Engineer: The target is elongation factor 1-beta, a nucleotide exchange factor in protein synthesis. The site is a patch of beta strands and neighbouring loops, and the design facing it is a helical minibinder of 65 residues.

Target sequence: MAVAAIITKIMPVSPDVDLSLIKQEAQKRMEHLGAKNISFEEKPIAFGLKAVMMKMAWPEEKDTNLVEDGLSSIPNVSSAQIEDYRRAFG

Starting binder: GEEDELSDREFRVLLRWMSRLFARRSSEPLTAETFERFLRENFPYDERQAKFIRKFMRRVRELLQ

Here is the predicted structure of the unmutated complex.
């Protein structure tokens, strides 16, 4: 199966949001869609607001709209946007 | 891409959140000046944060023109 390495920026609605709940739900939704090797980093922005940077191996045959739509519908997520998409040679 | 600059999405999230906070907590009319004062007063002094507020307010003022 061909996979792409993608990085998605997930923006919470406010600094008060529990990022661990967003990460748990994001992992669950993306795994159900076939994503593998999921990892997260937090990127501080300002005033306590942080973005969640989600890395994963995504099956190339699936529409990337499933990523953005699936993640943006998570409670307390303001937006989710793919920032990097690269084919993996492995 | 400088690490101190906000993307358009980051800016919109922060502006929306801060504007709602202003509306809940301030009795002043919303102007660029009252909004900037609100931000400085509601977040502890920090030189990096003060610099950030100045840059943030520059973008806010451009929208208000």
């Amino acid at each position: 199966m061909a996979v792409a390495a993608i990085i998605t920026k997930i923006m919470p609605v406010s600094p008060d949001v529990d990022l661990s709940l967003i990460k748990q739900e994001a992992q669950k939704r993306m795994e159900h869609l076939g994503a593998k090797n999921i990892s997260f980093e937090e990127k501080p922005i300002a005033f306590g607001l942080k973005a969640v940077m989600m890395k994963m191996a995504w099956p190339e045959e699936k529409d990337t709209n499933l990523v953005e739509d699936g993640l943006s519908s998570i409670p307390n997520v303001s937006s989710a946007q793919i920032e990097d998409y690269r084919r993996a040679f492995g | 891409g400088e690490e101190d600059e906000l993307s358009d999405r980051e800016f919109r999230v922060l502006l929306r959140w801060m504007s709602r906070l202003f509306a809940r907590r301030s009795s002043e009319p919303l102007t660029a000046e009252t909004f900037e004062r609100f931000l400085r007063e509601n977040f502890p002094y920090d030189e990096r944060q003060a610099k950030f507020i100045r840059k943030f307010m520059r973008r806010v003022r451009e929208l208000l023109q």

Analyst: All structures and binding outcomes here are computed rather than measured. In the starting model, the binder's first helix lies across target Lys9, Met11 and Leu49, while its third helix and a loop gather around target Phe47. Each variant is compared with the parent sequence, meaning the best design so far.

Engineer: What does E10Y do to the binder's affinity for the target?

Analyst: It lowers predicted affinity sharply. Binder Glu10, in the first helix, forms a salt bridge with target Lys9 and rests against Met11 and Ile45. With tyrosine, no reliable binding arrangement emerges. Losing the negative charge and adding a bulky ring could both contribute.

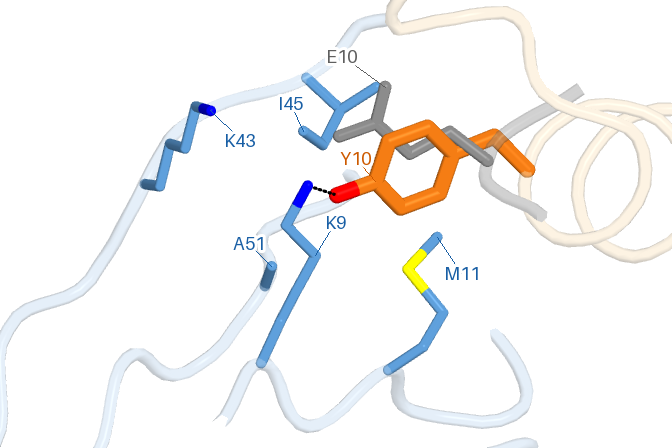
E10Y is shown with the old side chain gray, the new one orange, and target Lys9, Met11, Lys43 and Ile45 blue. Each close-up shows one of several predicted models, with close polar atoms joined by dashes; a bond that most other predictions lack is treated as absent in the text.

Engineer: Does the E10F variant show enhanced affinity over the parent sequence?

Analyst: No, predicted affinity is greatly diminished. Phenylalanine cannot replace the salt bridge to target Lys9 either, and the binder's placement is again uncertain. The similar result suggests that tyrosine's hydroxyl is not the main problem.

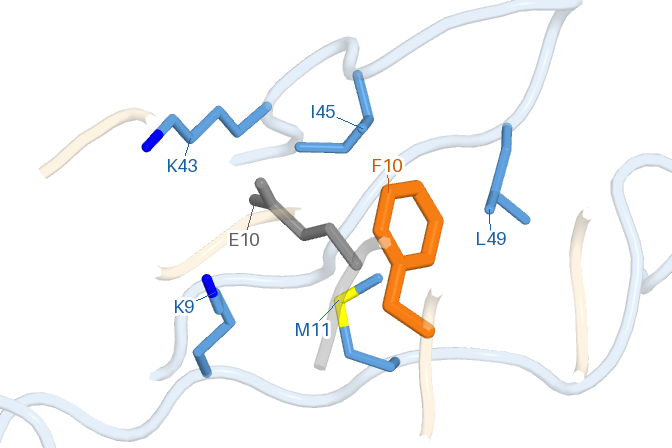
E10F is shown with target Lys9, Met11, Lys43, Ile45 and Leu49.

Engineer: How would R9D change the binder's engagement with the target?

Analyst: It strengthens predicted engagement, so R9D is carried forward. Binder Arg9, in the first helix, touches and hydrogen-bonds to target Gln81. Aspartate instead makes a salt bridge with target Lys9, and binder Ser7 gains a hydrogen bond to that lysine. A negative side chain plausibly suits this positive neighbour better than arginine does.

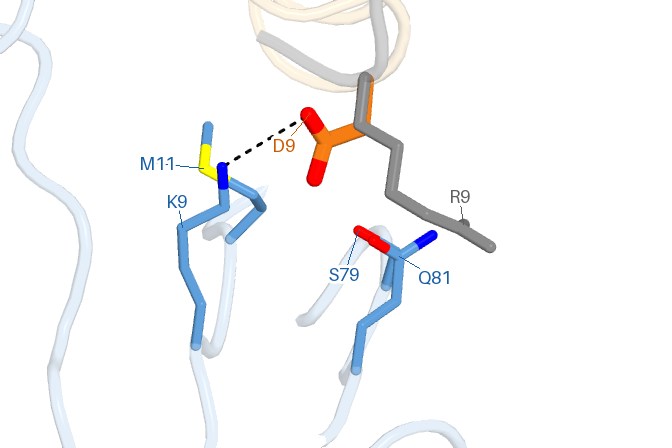
R9D is shown with target Lys9, Met11, Ser79 and Gln81.

Engineer: Is the design a worse binder after V13F than the parent sequence is?

Analyst: Yes, it is predicted to bind far worse. Binder Val13, in the first helix, nestles against the target's Met11, Val13 and Leu49. Phenylalanine is also hydrophobic, but the variant has no dependable bound structure. The ring may simply be too large for the space.

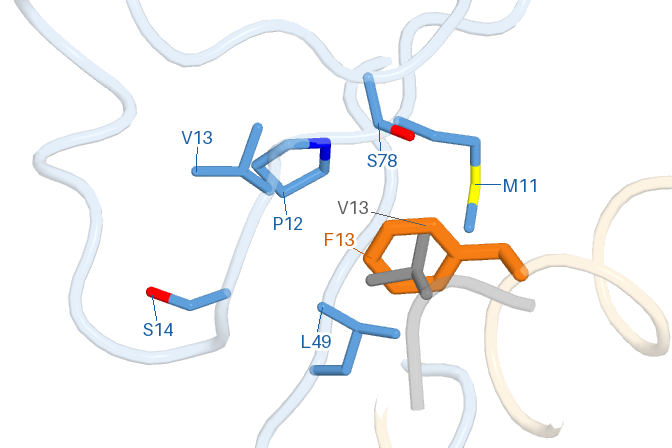
V13F is shown with target Met11, Pro12, Val13 and Leu49.

Engineer: Does the I53R variant outperform the parent sequence at binding?

Analyst: Yes, it outperforms in the predictions, and I53R joins R9D. This third-helix position lies against target Phe47 with either side chain. Binder Leu14 gains contact with target Phe47, and binder Phe52 with target Ile45. Meanwhile, binder Gln49 leaves Phe47, and binder Glu10 loses a salt bridge that the parent makes to target Lys43. Arginine can interact favourably with an aromatic ring, which may explain the gain.

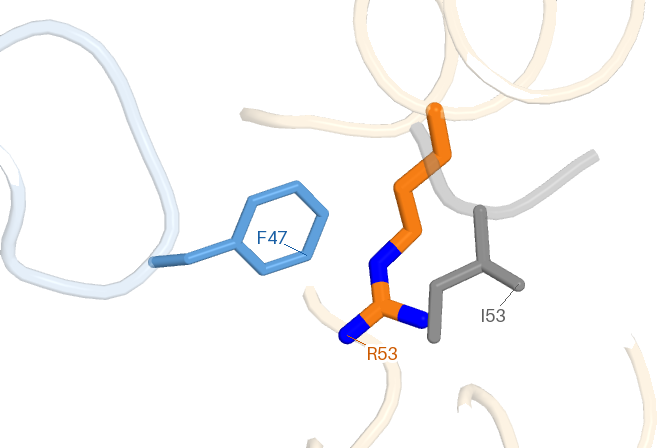
I53R is shown with target Phe47.

Engineer: Is complex formation with the target favoured or disfavoured by V13A?

Analyst: Favoured, as modelled, so V13A enters the parent sequence. Where valine touches the target's Met11, Val13 and Leu49, alanine touches only Met11. However, binder Glu10 recovers its salt bridge to target Lys43, and binder Asp9 meets target Gln81, though it also nears the like charge of Glu83. Binder Phe52 loses contact with target Ile45. A smaller side chain may let the helix settle more comfortably.

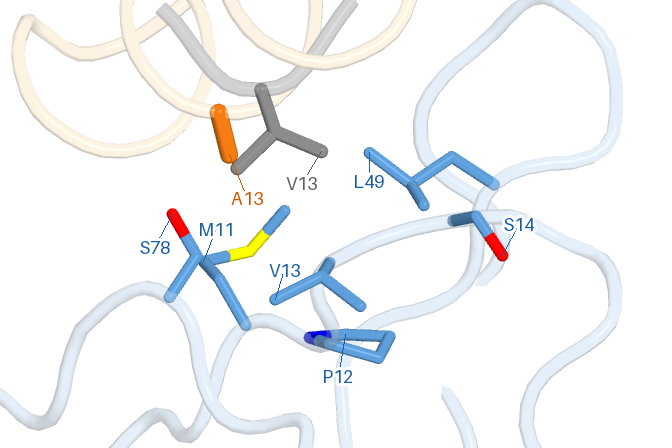
V13A is shown with target Met11, Pro12, Val13 and Leu49.

Engineer: What does L14F do to affinity?

Analyst: It lowers computed affinity greatly. Binder Leu14, in the first helix, fits against target Ala46, Phe47 and Leu49. Phenylalanine contacts Pro15, Phe47 and Leu49, and the binder shifts. New contacts form, including a hydrogen bond from binder Glu10 to target Ser79, but binder Ser7 and Asp9 both lose their links to target Lys9. The ring seems to push the helix out of position.

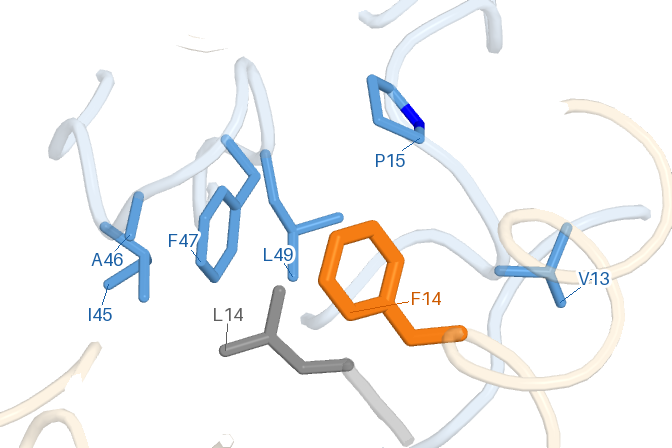
L14F is shown with target Pro15, Ala46, Phe47 and Leu49.

Engineer: Does R20A show enhanced affinity over the parent sequence?

Analyst: No, predicted affinity is comparable, and the parent keeps Arg20. This first-helix arginine hydrogen-bonds to the backbone of target Val13, whereas alanine makes no lasting contact. The bond apparently adds little, perhaps because water can satisfy the same groups.

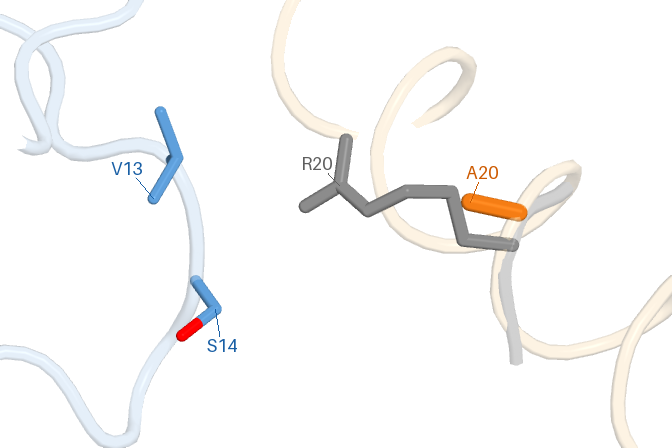
R20A is shown with target Val13 and Ser14.

Engineer: How would E10F change engagement in the current parent sequence?

Analyst: It weakens predicted engagement severely. Binder Glu10 now forms salt bridges with target Lys9 and Lys43 while lying against Met11 and Ile45. With phenylalanine, the binder docks differently, and the ring touches target Met11 and Leu49. Those hydrophobic contacts do not appear to make up for the charge pairing.

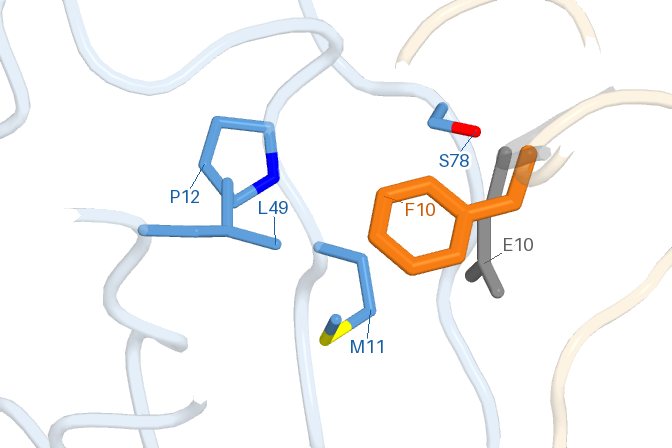
E10F is shown with target Met11, Pro12, Leu49 and Ser78, with the old binder laid onto the new pose.

Engineer: Is the design a worse binder after F52V?

Analyst: No, it is predicted to bind better, and F52V is kept. Binder Phe52, in the third helix, touches target Ala46 and Phe47, while valine touches only Ala46. Binder Gln49 gains a hydrogen bond to the backbone of target Phe47, although binder Leu14 loses contact with that residue. Trimming the ring may give the target loop room to make the new bond.

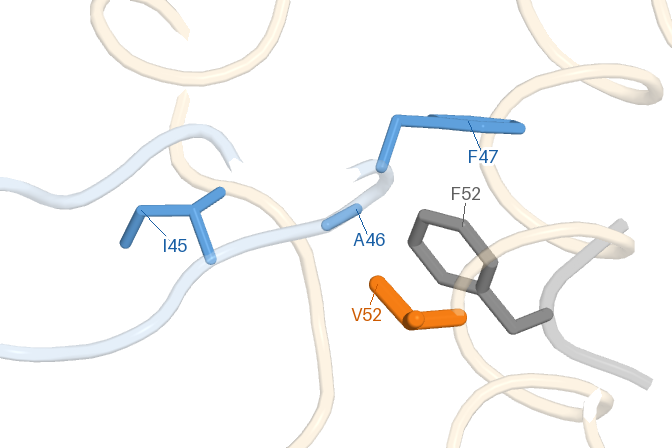
F52V is shown with target Ile45, Ala46 and Phe47.

Engineer: Does the W17Q variant outperform the parent sequence?

Analyst: No, it is predicted to underperform by a wide margin. Binder Trp17, in the first helix, spans target Ser14, Pro15 and Phe47. Glutamine keeps Ser14 and Pro15 and hydrogen-bonds to the backbone of target Val13, but no longer reaches Phe47. Binder Arg20 loses its own bond to that backbone, and binder Ala13 parts from target Met11. A polar contact seems a poor substitute for a broad ring bridging two target loops.

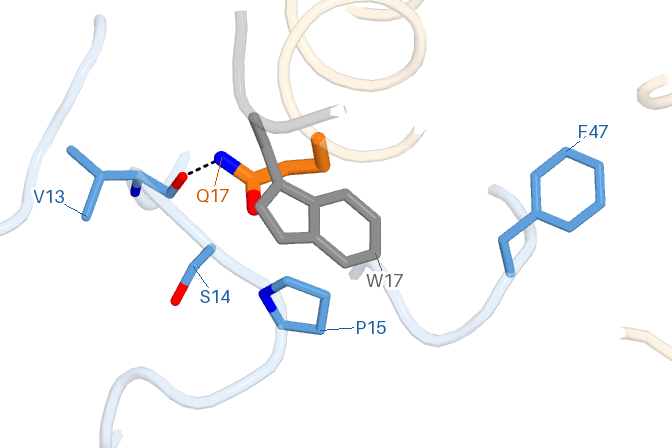
W17Q is shown with target Val13, Ser14, Pro15 and Phe47.

Engineer: Is complex formation favoured or disfavoured by A13W?

Analyst: Strongly disfavoured, by prediction. Binder Ala13 touches only target Met11, while tryptophan adds Pro12, Ile45, Leu49 and Lys50, with a hydrogen bond to the Pro12 backbone. Its neighbours gain some contacts, but binder Trp17 loses target Phe47, binder Val52 loses target Ala46, and binder Arg20 loses its backbone bond. Bulk here probably disturbs the wider fit, consistent with alanine improving on valine and phenylalanine falling far behind it.

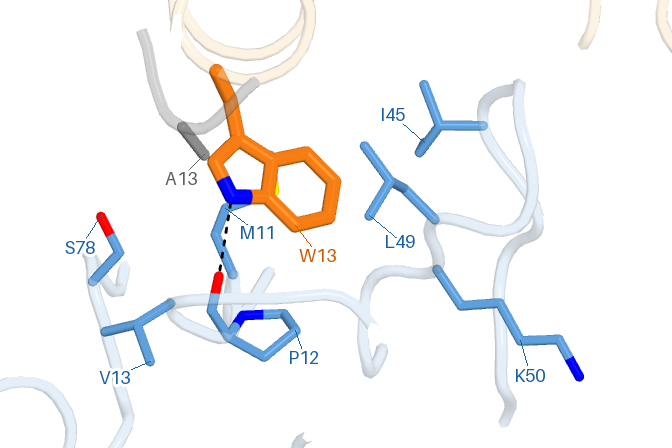
A13W is shown with target Met11, Pro12, Ile45, Leu49 and Lys50.

Engineer: What does F43I do to the binder's affinity?

Analyst: It lowers predicted affinity. Binder Phe43 sits in a loop against target Phe47, and isoleucine keeps that contact. Binder Gln49 gains contact with the same target residue, but binder Met18 loses it, and binder Asp9 leaves target Gln81. An aromatic ring may organise the pocket around Phe47 better than a branched side chain does.

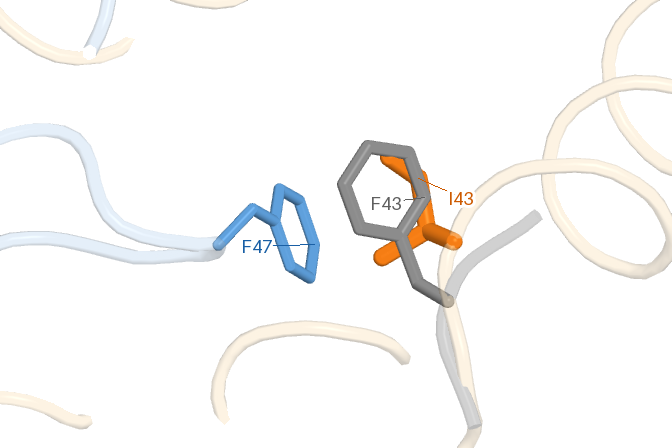
F43I is shown with target Phe47.

Engineer: Does the E10M variant show enhanced affinity over the parent sequence?

Analyst: No, computed affinity is diminished. Methionine preserves glutamate's packing against target Lys9, Met11 and Ile45, but cannot form the salt bridges to Lys9 and Lys43. Binder Val52 also loses target Ala46, and binder Asp9 moves away from target Glu83. The drop is milder than with the aromatic mutations, suggesting that both charge and a slender shape matter here.

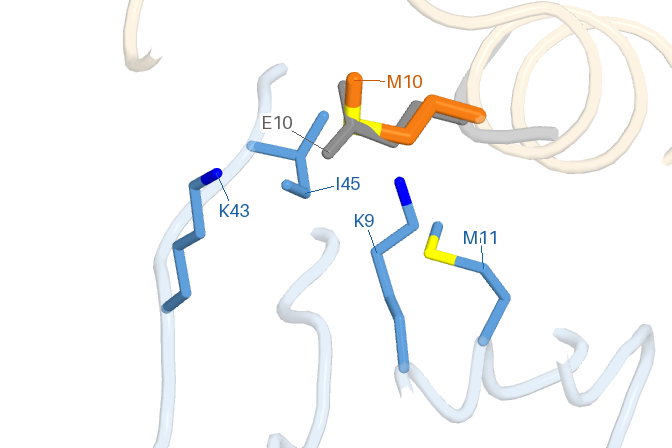
E10M is shown with target Lys9, Met11, Lys43 and Ile45.

Engineer: How would Q49K change engagement with the target?

Analyst: It weakens modelled engagement. Binder Gln49, in the third helix, touches target Ala46 and hydrogen-bonds to the backbone of Phe47. Lysine holds no persistent contact with the target. The neutral amide probably suits this backbone better than a longer, charged side chain.

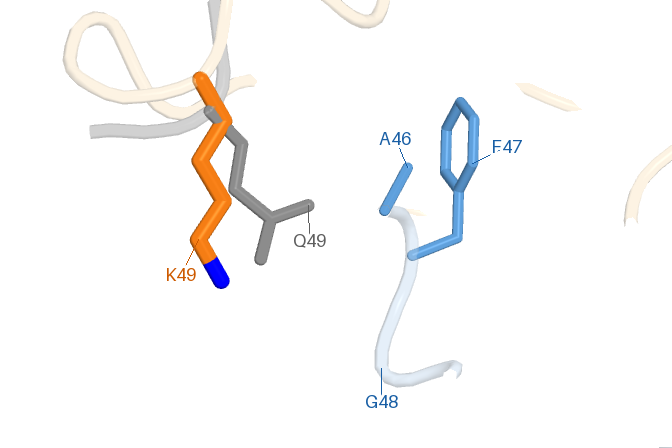
Q49K is shown with target Ala46, Phe47 and Gly48.

Engineer: Is the design a worse binder after R53Q than the parent sequence is?

Analyst: Yes, it is expected to bind worse. Glutamine still lies against target Phe47, as arginine does, but binder Gln49 loses its hydrogen bond to that residue's backbone. Since isoleucine and glutamine both touch Phe47 yet trail arginine, the advantage may come from arginine's reach or its flat, charged tip.

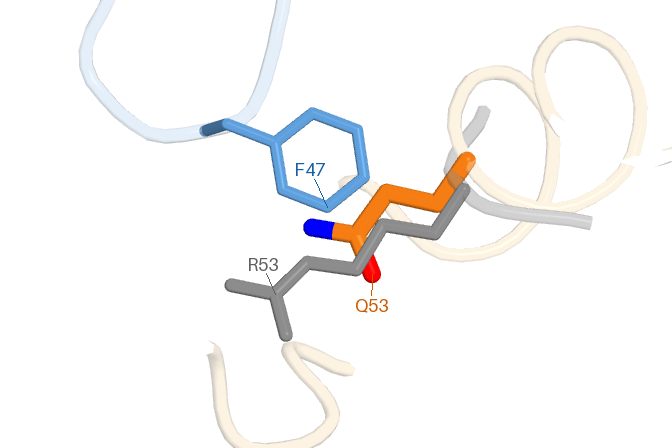
R53Q is shown with target Phe47.

Engineer: Which design is best overall?

Analyst: The R9D/V13A/F52V/I53R variant. It is predicted to bind far better than the starting design, and its interface is modelled with confidence.

Final binder: GEEDELSDDEFRALLRWMSRLFARRSSEPLTAETFERFLRENFPYDERQAKVRRKFMRRVRELLQ

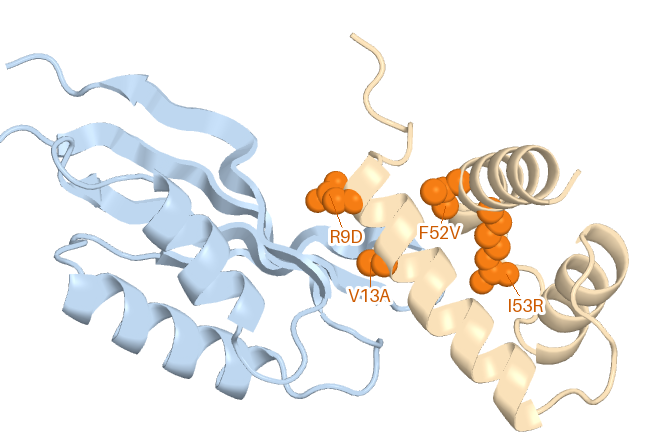
The whole final complex is shown with the target pale blue, the binder pale orange, and the side chains of R9D/V13A/F52V/I53R as orange spheres.

Engineer: What does this target want from a binder?

Analyst: The predictions favour acidic side chains facing the target's lysines, with binder Asp9 pairing with Lys9 and binder Glu10 with both Lys9 and Lys43. Further along that helix, they favour a small alanine at position 13 against target Met11, leucine at 14, and tryptophan at 17 to span target Pro15 and Phe47. Binder Arg20 appears dispensable.

Around the target's Ala46 and Phe47, they favour an aromatic ring at binder position 43, glutamine at 49 for the backbone hydrogen bond, a compact valine at 52 and arginine at 53. They argue against removing the charge at position 10, giving up the ring at 17, or putting aromatic bulk at 10, 13 or 14, even where that bulk creates new contacts of its own.